# Varying a nanobody against the phosphocarrier HPr

The target is a bacterial phosphocarrier protein of the HPr family.

Target sequence: MLKQSIEIINKLGLHARASNKFTQTASQFKSEVWVTKNGSRVNGKSIMGLMMLAAAKGTVIELETDGADEAEAMRALTDLINGYFGEGE

Starting nanobody, numbered sequentially along its chain: QVQLVESGGGLVQPGGSLRLSCAASGFTLDILFMTWVRQAPGKGPEWIAIIAEEGGTFYADSTKGRFTISRDNAKNTLYLQMTSLKPEDTALYYCARITRDPSSRGAKEYRGPGTQVTVSS

The predicted pose of the binder on its target:
């Protein structure tokens, strides 16, 4: 199991498009993926769960990946977030 | 009080179509998004379609191209148009409405009891 804190840096935060991209990326891996904000822990493969966090720009979340491909999953998800979910800002 | 009520389910043959409705009452207009979720017997819930506050739509790969989510704000109703139905689409279908929680920076989920869709010869 890997855990890592990361800041949401895109302008719109974990809105619908960003949350969808997160879940599509997370679902490519066999590992479990969990996202925690302020003690609320949701399934990272659930767009509804992610959007329920309402994580805005500047929010620090905790990523967890747990499984055979957990390192690849963590790298892919952190790259996605640090790349602004592909939104350019 | 807040209520969501689905309708339009039933028995349909493979290749058929159904239109599900989700009528809402008692809600204020502070919606983050609305969604359809299905749960097949013995399986966990699967989200299938989402419509965001600004109207953007998103679909799960399993139903993309066959199902369409839409809303009628004047009637406070969410729709799911299903076409080319397959036996694997058999499930309990329910809608959910996610609103901003003014007491926190989070969200609040409201869901209906669901309507059964059965696809069988």
């Amino acid at each position: 199991m890997l855990k890592q804190s990361i800041e949401i840096i895109n302008k719109l935060g974990l809105h619908a498009r960003a949350s969808n991209k997160f879940t599509q990326t997370a679902s490519q891996f066999k590992s479990e993926v969990w996202v925690t904000k302020n003690g609320s822990r949701v399934n990272g493969k659930s767009i509804m769960g992610l959007m329920m966090l309402a994580a805005a720009k500047g929010t620090v979340i905790e990523l967890e990946t747990d499984g055979a491909d957990e390192a690849e999953a963590m790298r892919a998800l952190t790259d996605l977030i640090n790349g602004y979910f592909g939104e350019g800002e | 009080q807040v209520q969501l009520v689905e309708s339009g389910g039933g028995l349909v043959q493979p290749g058929g179509s159904l239109r599900l409705s989700c009528a809402a009452s008692g809600f204020t207009l502070d919606i983050l998004f609305m969604t359809w979720v299905r749960q097949a017997p013995g399986k966990g819930p699967e989200w299938i379609a989402i419509i965001a506050e600004e109207g953007g739509t998103f679909y799960a790969d399993s139903t993309k191209g066959r199902f369409t989510i839409s809303r009628d704000n004047a009637k406070n109703t969410l729709y799911l148009q299903m076409t080319s139905l397959k036996p694997e689409d058999t499930a309990l279908y329910y809608c959910a409405r996610i609103t901003r929680d003014p007491s926190s920076r989070g969200a609040k989920e409201y869901r209906g009891p669901g309507t059964q869709v059965t696809v069988s010869s």

Nothing here is measured in an experiment; all structures and effects on binding are computed.

## 1. Ala107Trp

The starting nanobody is the first working design. This mutant puts tryptophan in place of its CDR3 residue Ala107, which rests against target Met52. The binder with Ala107Trp is predicted to be a weaker hit than the working design. It has no reliable bound pose, so its contacts are unknown, but the indole ring may need more room than the site offers.

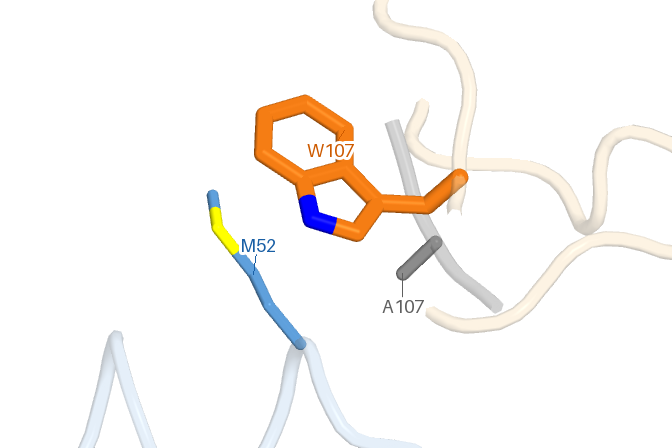
Ala107Trp beside target Met52, with the old side chain in gray, the new one in orange and the target in blue. The close-ups each come from a single predicted structure, whose polar contacts are dashed; some don't hold up in repeat predictions, and the text doesn't count them.

## 2. Ile50Asp

Ile50, in the binder's CDR2, lies against Ile47 on a target helix. For Ile50Asp, the computed verdict on binding is unfavorable, and Ile50 stays. The mutant cannot be placed with confidence. A carboxylate probably gives up water here without finding a polar partner in return.

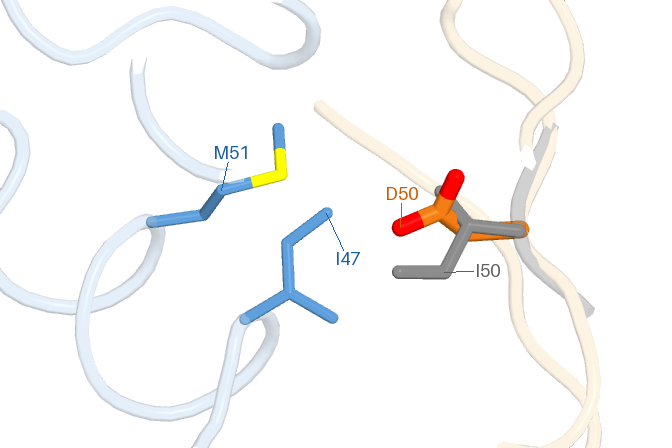
Ile50Asp overlaid on the earlier design's pose, with target Ile47 and Met51.

## 3. Ala52Met

Binder Ala52, also in CDR2, only grazes target Ala16. Bearing Ala52Met, the binder is predicted to hold the target less strongly, and the change is dropped. No trustworthy pose emerges. A light contact need not mean empty space, and methionine may simply be too long.

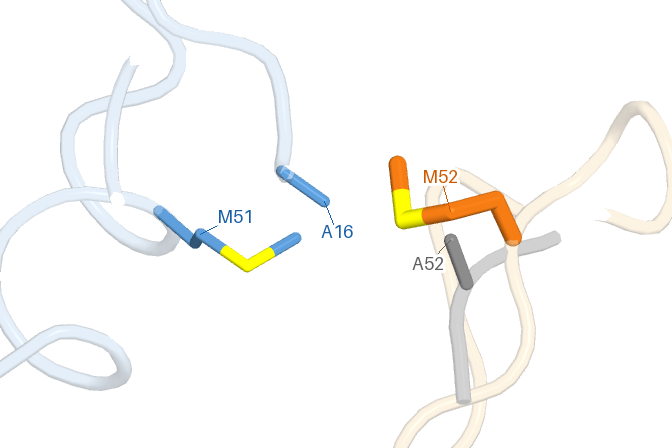
Ala52Met near target Ala16 and Met51.

## 4. Phe58Met

The ring of Phe58 in CDR2 covers Ala16, Arg17 and Asn20 on a target helix. When binding is modelled, Phe58Met hurts it, so the ring stays. The new arrangement is uncertain, but a flexible chain is probably a poor substitute for a broad, rigid face that spans a helical turn.

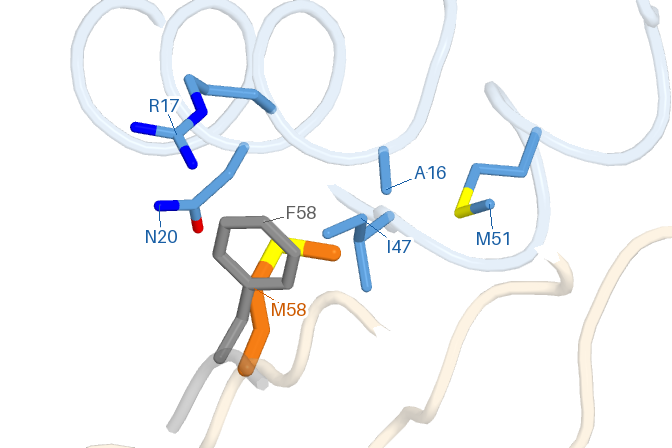
Phe58Met with target Ala16, Arg17, Asn20, Ile47 and Met51.

## 5. Lys108Tyr

Lys108 in CDR3 makes only glancing contact with target Met52. For the Lys108Tyr mutant, predicted affinity declines, and lysine is retained. With no dependable pose for the mutant, the contacts do not explain the loss.

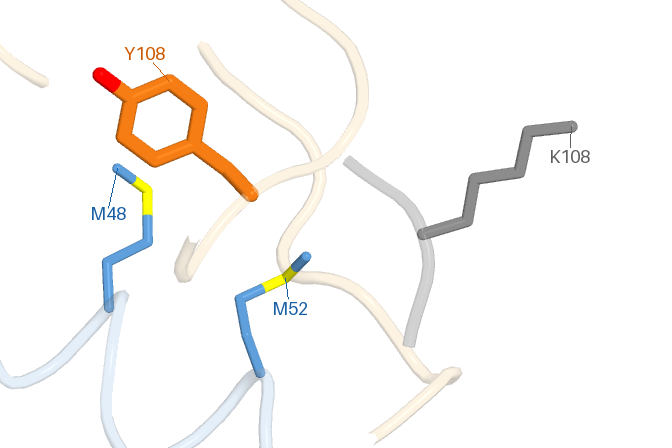
Lys108Tyr overlaid on the earlier design's pose, with target Met48 and Met52.

## 6. Ala107Phe

This change puts a phenyl ring on binder Ala107, whose methyl group meets target Met52. Adding Ala107Phe is expected to make binding weaker, so alanine remains. As with tryptophan, the bound position is unresolved. Both rings could suit a methionine chemically, which suggests that size is the obstacle.

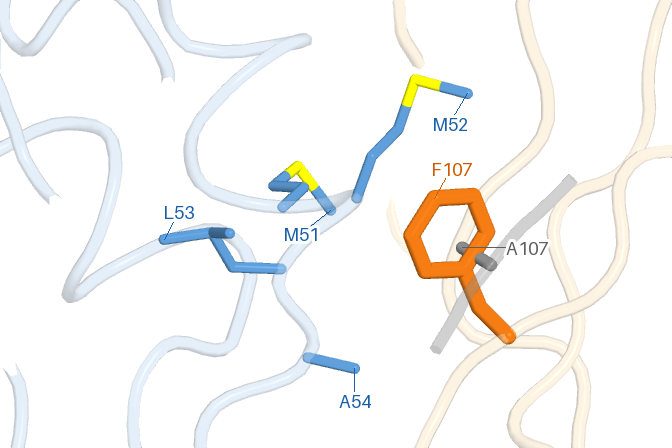
Ala107Phe with target Met51, Met52, Leu53 and Ala54.

## 7. Ile50Leu

Leucine replaces its isomer at binder position 50, opposite target Ile47. The binder with Ile50Leu is a weaker predicted hit than the working design and is set aside. Its pose is uncertain. Because size and hydrophobicity hardly change, the position of isoleucine's branch may matter, either for the fit or for supporting the binder's own strand.

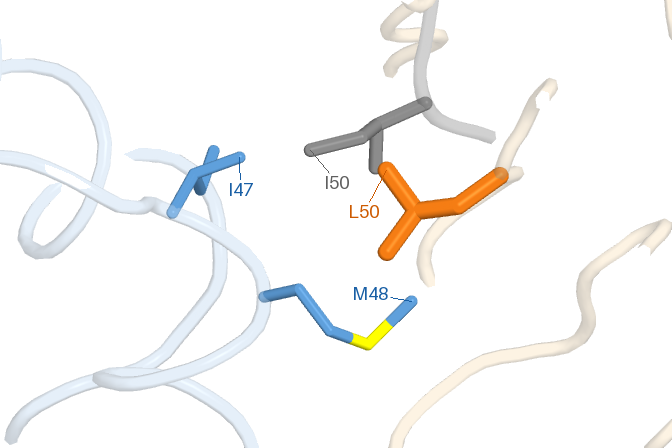
Ile50Leu beside target Ile47 and Met48.

## 8. Ile50Thr

Threonine branches at the same carbon as binder Ile50 but presents a smaller, more polar group to target Ile47. The modelled verdict on Ile50Thr is unfavorable, leaving the working design unchanged. Again no convincing complex emerges. Together, aspartate, leucine and threonine suggest that this site needs both isoleucine's shape and its nonpolar bulk.

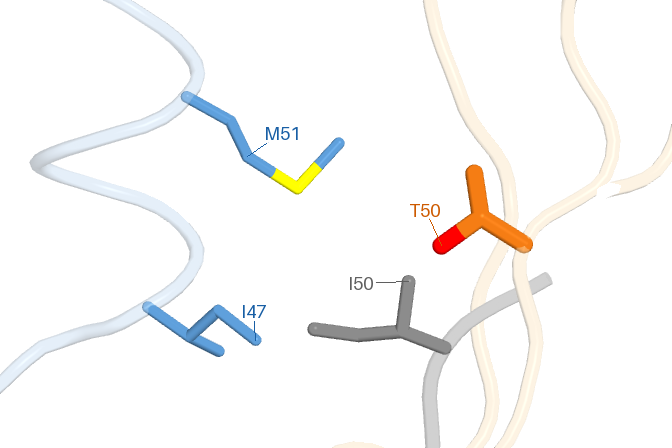
Ile50Thr beside target Ile47 and Met51.

## 9. Phe33Gly

Phe33 in CDR1 presses against target Met48 and Met51, and glycine removes its side chain entirely. Bearing Phe33Gly, the binder is predicted to bind far more strongly, and it becomes the working design.

Gly33 only brushes target Ala16 and Met51, but its neighbor Leu32 now settles against target His15 and Ala54 and forms a backbone-to-backbone hydrogen bond with target Ala16. The ring probably holds the loop away from the surface. A residue can make plausible contacts of its own while denying better ones to a neighbor.

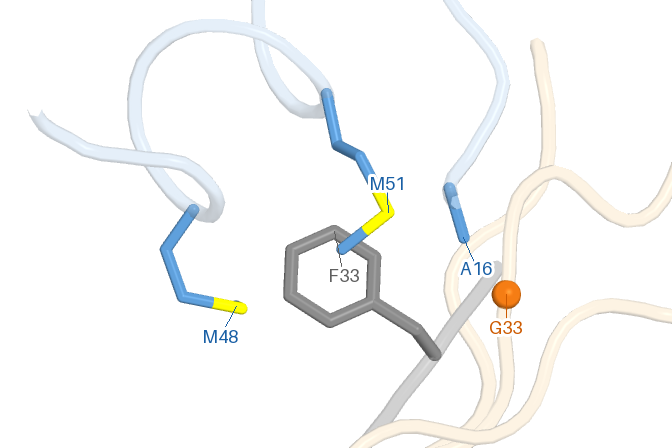
Phe33Gly with target Ala16, Met48 and Met51.

## 10. Gly106Lys

Gly106 in CDR3 skims target Lys37, Met52, Leu53 and Ala54. In the computed comparison, Gly106Lys helps binding, and it joins Phe33Gly in the working design. The lysine keeps just a faint contact with target Ala54, so direct contacts do not account for the gain. One possibility is that replacing glycine makes the loop less mobile.

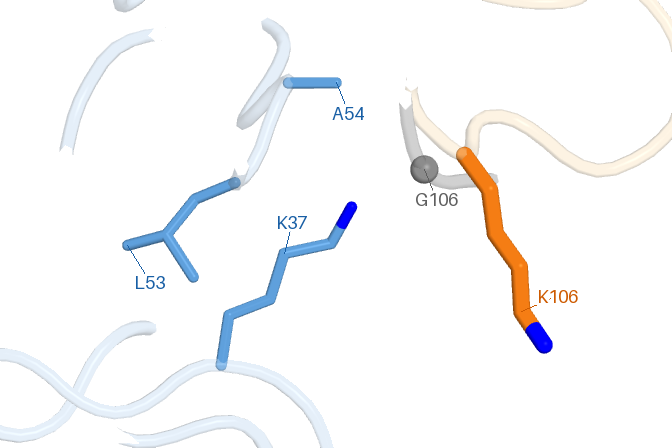
Gly106Lys near target Lys37, Leu53 and Ala54.

## 11. Ile98Met

In the working design, Ile98 of CDR3 nestles against target Met48, Met51 and Met52. For the Ile98Met mutant, predicted affinity declines sharply, and isoleucine stays. No reliable pose is found. The target's flexible methionines may need a firmer partner than another slender, mobile chain.

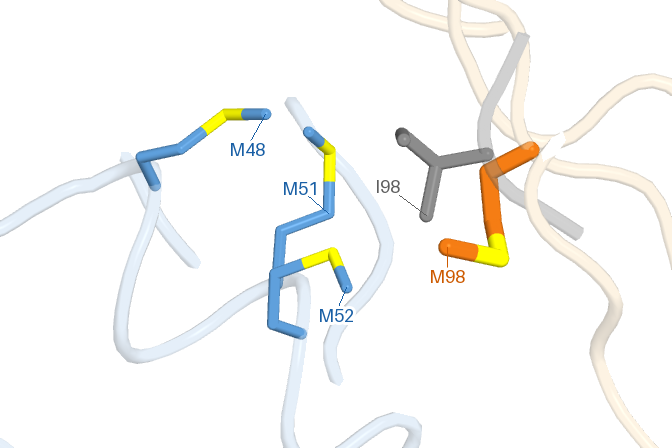
Ile98Met overlaid on the earlier design's pose, with target Met48, Met51 and Met52.

## 12. Arg105Asp

Arg105 in CDR3 makes a backbone hydrogen bond to Lys37 on a target strand, and aspartate reverses its charge. Adding Arg105Asp is expected to weaken binding, so it is not kept.

Asp105 retains that bond, adds a salt bridge to target Lys37, and both touches and hydrogen-bonds to target Asn38. Binder Lys106 gains a hydrogen bond to target Ser40, and binder Ala107 bonds backbone to backbone with target Met52. However, binder Ile98 loses its hold on target Met51. Polar gains, which compete with water, may fail to repay the lost hydrophobic contact.

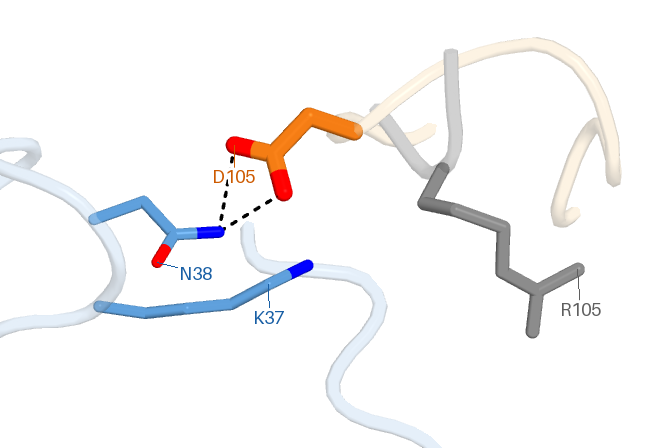
Arg105Asp with target Lys37 and Asn38, the old binder overlaid on the new pose.

## 13. Gly56Glu

Gly56 in CDR2 has no consistent contact with the target. The binder with Gly56Glu is predicted to be comparable to the working design, which keeps glycine. Glu56 lies along target Arg17 and forms a salt bridge with it, while binder Glu54 gains a hydrogen bond to target His15. The cost of ordering and partly dehydrating a long side chain may cancel these gains.

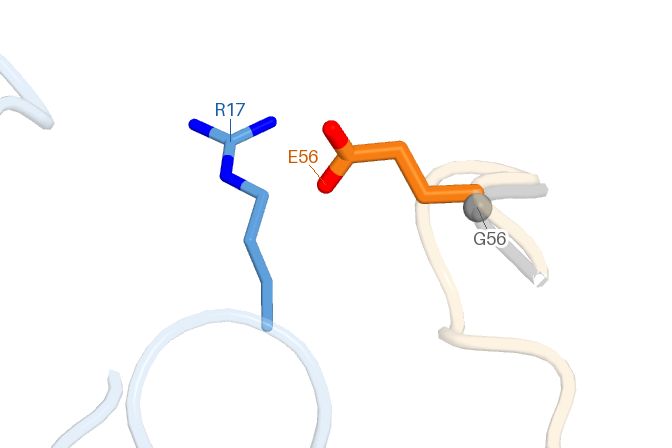
Gly56Glu beside target Arg17.

## 14. Gly56Asp

Aspartate now replaces the same binder glycine, which lacks a steady target partner. For Gly56Asp, the predicted verdict is favorable, and the change enters the working design.

Asp56 also rests against target Arg17 in a salt bridge. Binder Glu54 again bonds to target His15, though it now sits near the like charge of target Glu87. The contacts alone do not show why aspartate outperforms glutamate, but the shorter chain may lose less freedom in making the same pairing.

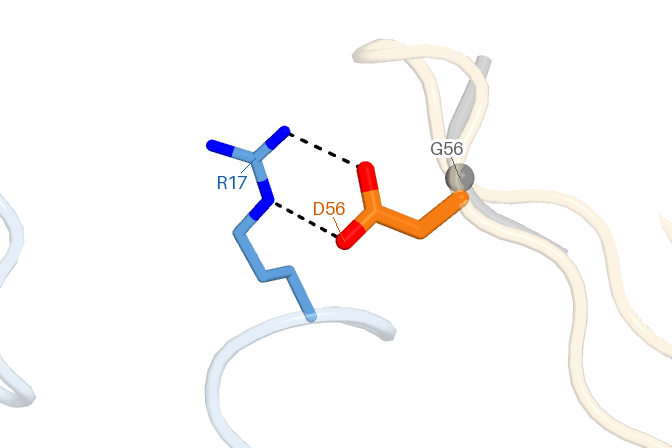
Gly56Asp beside target Arg17.

## 15. Gly33Asp

Binder Gly33 sits lightly against target Ala16 and Met51. Bearing Gly33Asp, the binder is modelled as binding far less strongly, so glycine stays.

Asp33 hydrogen-bonds to the backbone of target Ala16 and leans on target Met51, but the pose shifts. Binder Leu32 loses its backbone bond to target Ala16 and its contacts with target His15 and Ala54. Like phenylalanine, aspartate seems to fill space the loop needs for a close approach.

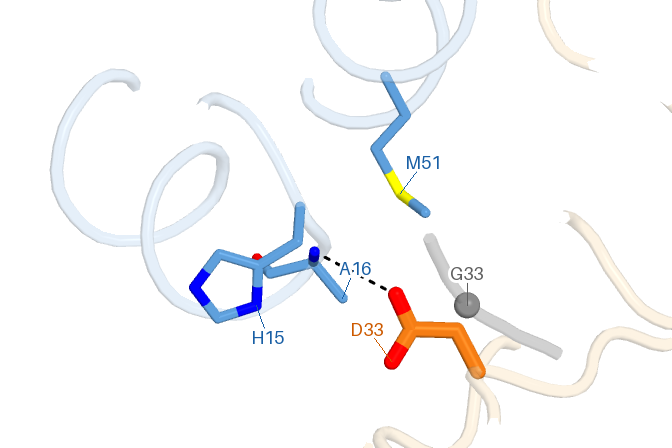
Gly33Asp with target His15, Ala16 and Met51.

## 16. Ala107Arg

Binder Ala107 still abuts target Met52, and arginine brings a long, charged chain to that spot. When binding is computed, Ala107Arg hurts it badly and is rejected. The mutant has no credible pose. Crowding would explain all three replacements tried here, and charge beside a nonpolar surface may add to the cost.

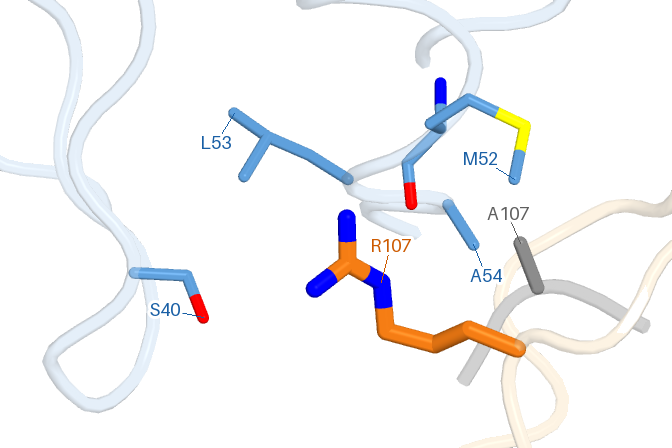
Ala107Arg overlaid on the earlier design's pose, with target Ser40, Met52, Leu53 and Ala54.

## 17. Glu54Asp

Glu54 in CDR2 hydrogen-bonds to target His15, lies against target Arg17 and sits near target Glu87. For the Glu54Asp mutant, predicted affinity falls steeply, and glutamate is retained.

Asp54 forms a salt bridge with target Arg17 but gives up the His15 bond. Binder Phe58 also parts from target Ile47, and binder Ile98 from target Met51. The shorter acid may reach its partner at the expense of hydrophobic contacts elsewhere.

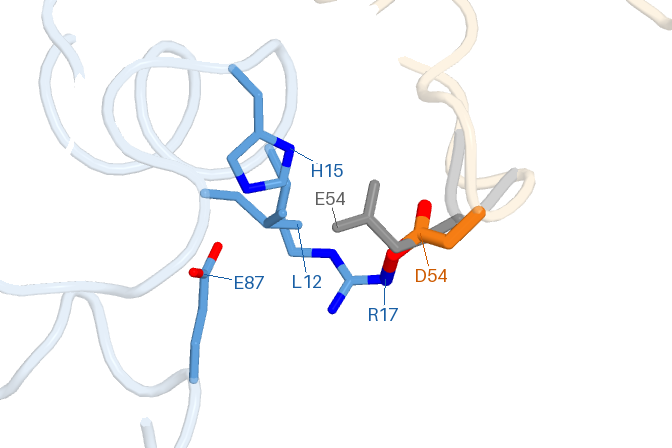
Glu54Asp with target Leu12, His15, Arg17 and Glu87.

## 18. Ile98Tyr

Binder Ile98 now contacts target Met51 and Met52. Adding Ile98Tyr is expected to leave binding about the same, and the working design keeps isoleucine. Tyr98 touches both methionines and reaches target Met48 as well. A rigid ring may supply the firm surface that branched isoleucine offers and methionine lacks, although the wider contact brings no clear advantage.

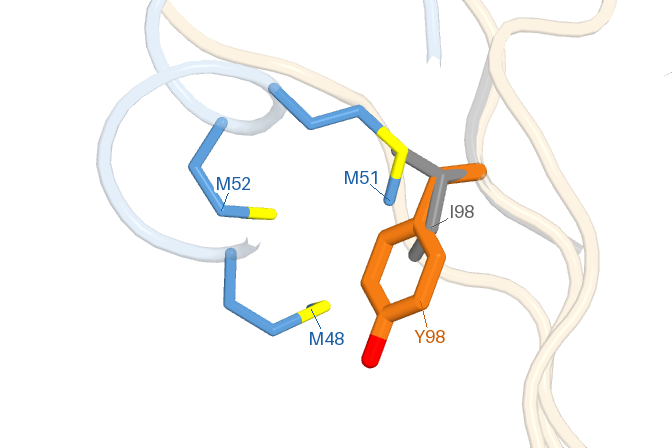
Ile98Tyr with target Met48, Met51 and Met52.

## The resulting design and what the target favors

The best design overall carries Phe33Gly, Gly56Asp and Gly106Lys. It is predicted to bind far better than the start, with a confidently modelled interface.

Final sequence: QVQLVESGGGLVQPGGSLRLSCAASGFTLDILGMTWVRQAPGKGPEWIAIIAEEGDTFYADSTKGRFTISRDNAKNTLYLQMTSLKPEDTALYYCARITRDPSSRKAKEYRGPGTQVTVSS

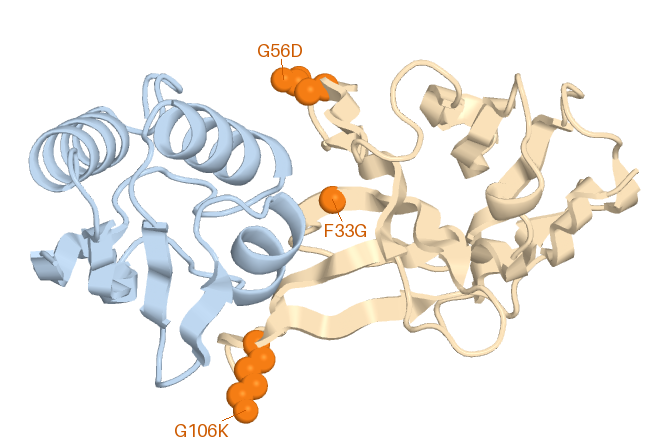
The whole final complex, with the target in pale blue, the binder in pale orange and the side chains that differ from the start as orange spheres.

The predictions favor a closely fitted, largely nonpolar cover for the target's helical patch of Ile47, Met48, Met51 and Met52. Binder Thr35, Trp47, Ile50, Ile98 and Ala107 supply much of it. Among the residues tried, position 50 prefers isoleucine, 98 accepts isoleucine or tyrosine, and 107 does best as a small alanine. An aromatic ring at binder position 58 links this patch to target Ala16, Arg17 and Asn20.

Beside the patch, the predictions favor glycine at binder position 33, which appears to let Leu32 reach the backbone of target Ala16. Acids suit the target's His15 and Arg17, provided their lengths match: glutamate at binder position 54 and aspartate at 56. In CDR3, lysine is favored at 106, as is arginine at 105, which bonds to target Lys37 and Thr59. Binder Arg100 bonds to the backbone of target Leu12, Ala54 and Ala55, though no mutant tests its importance.

The predictions argue against bulk at binder positions 33, 52 and 107, methionine at 58 or 98, and tyrosine at 108. They also disfavor new salt bridges or hydrogen bonds that come at the cost of Leu32's close approach or Ile98's contact with target Met51.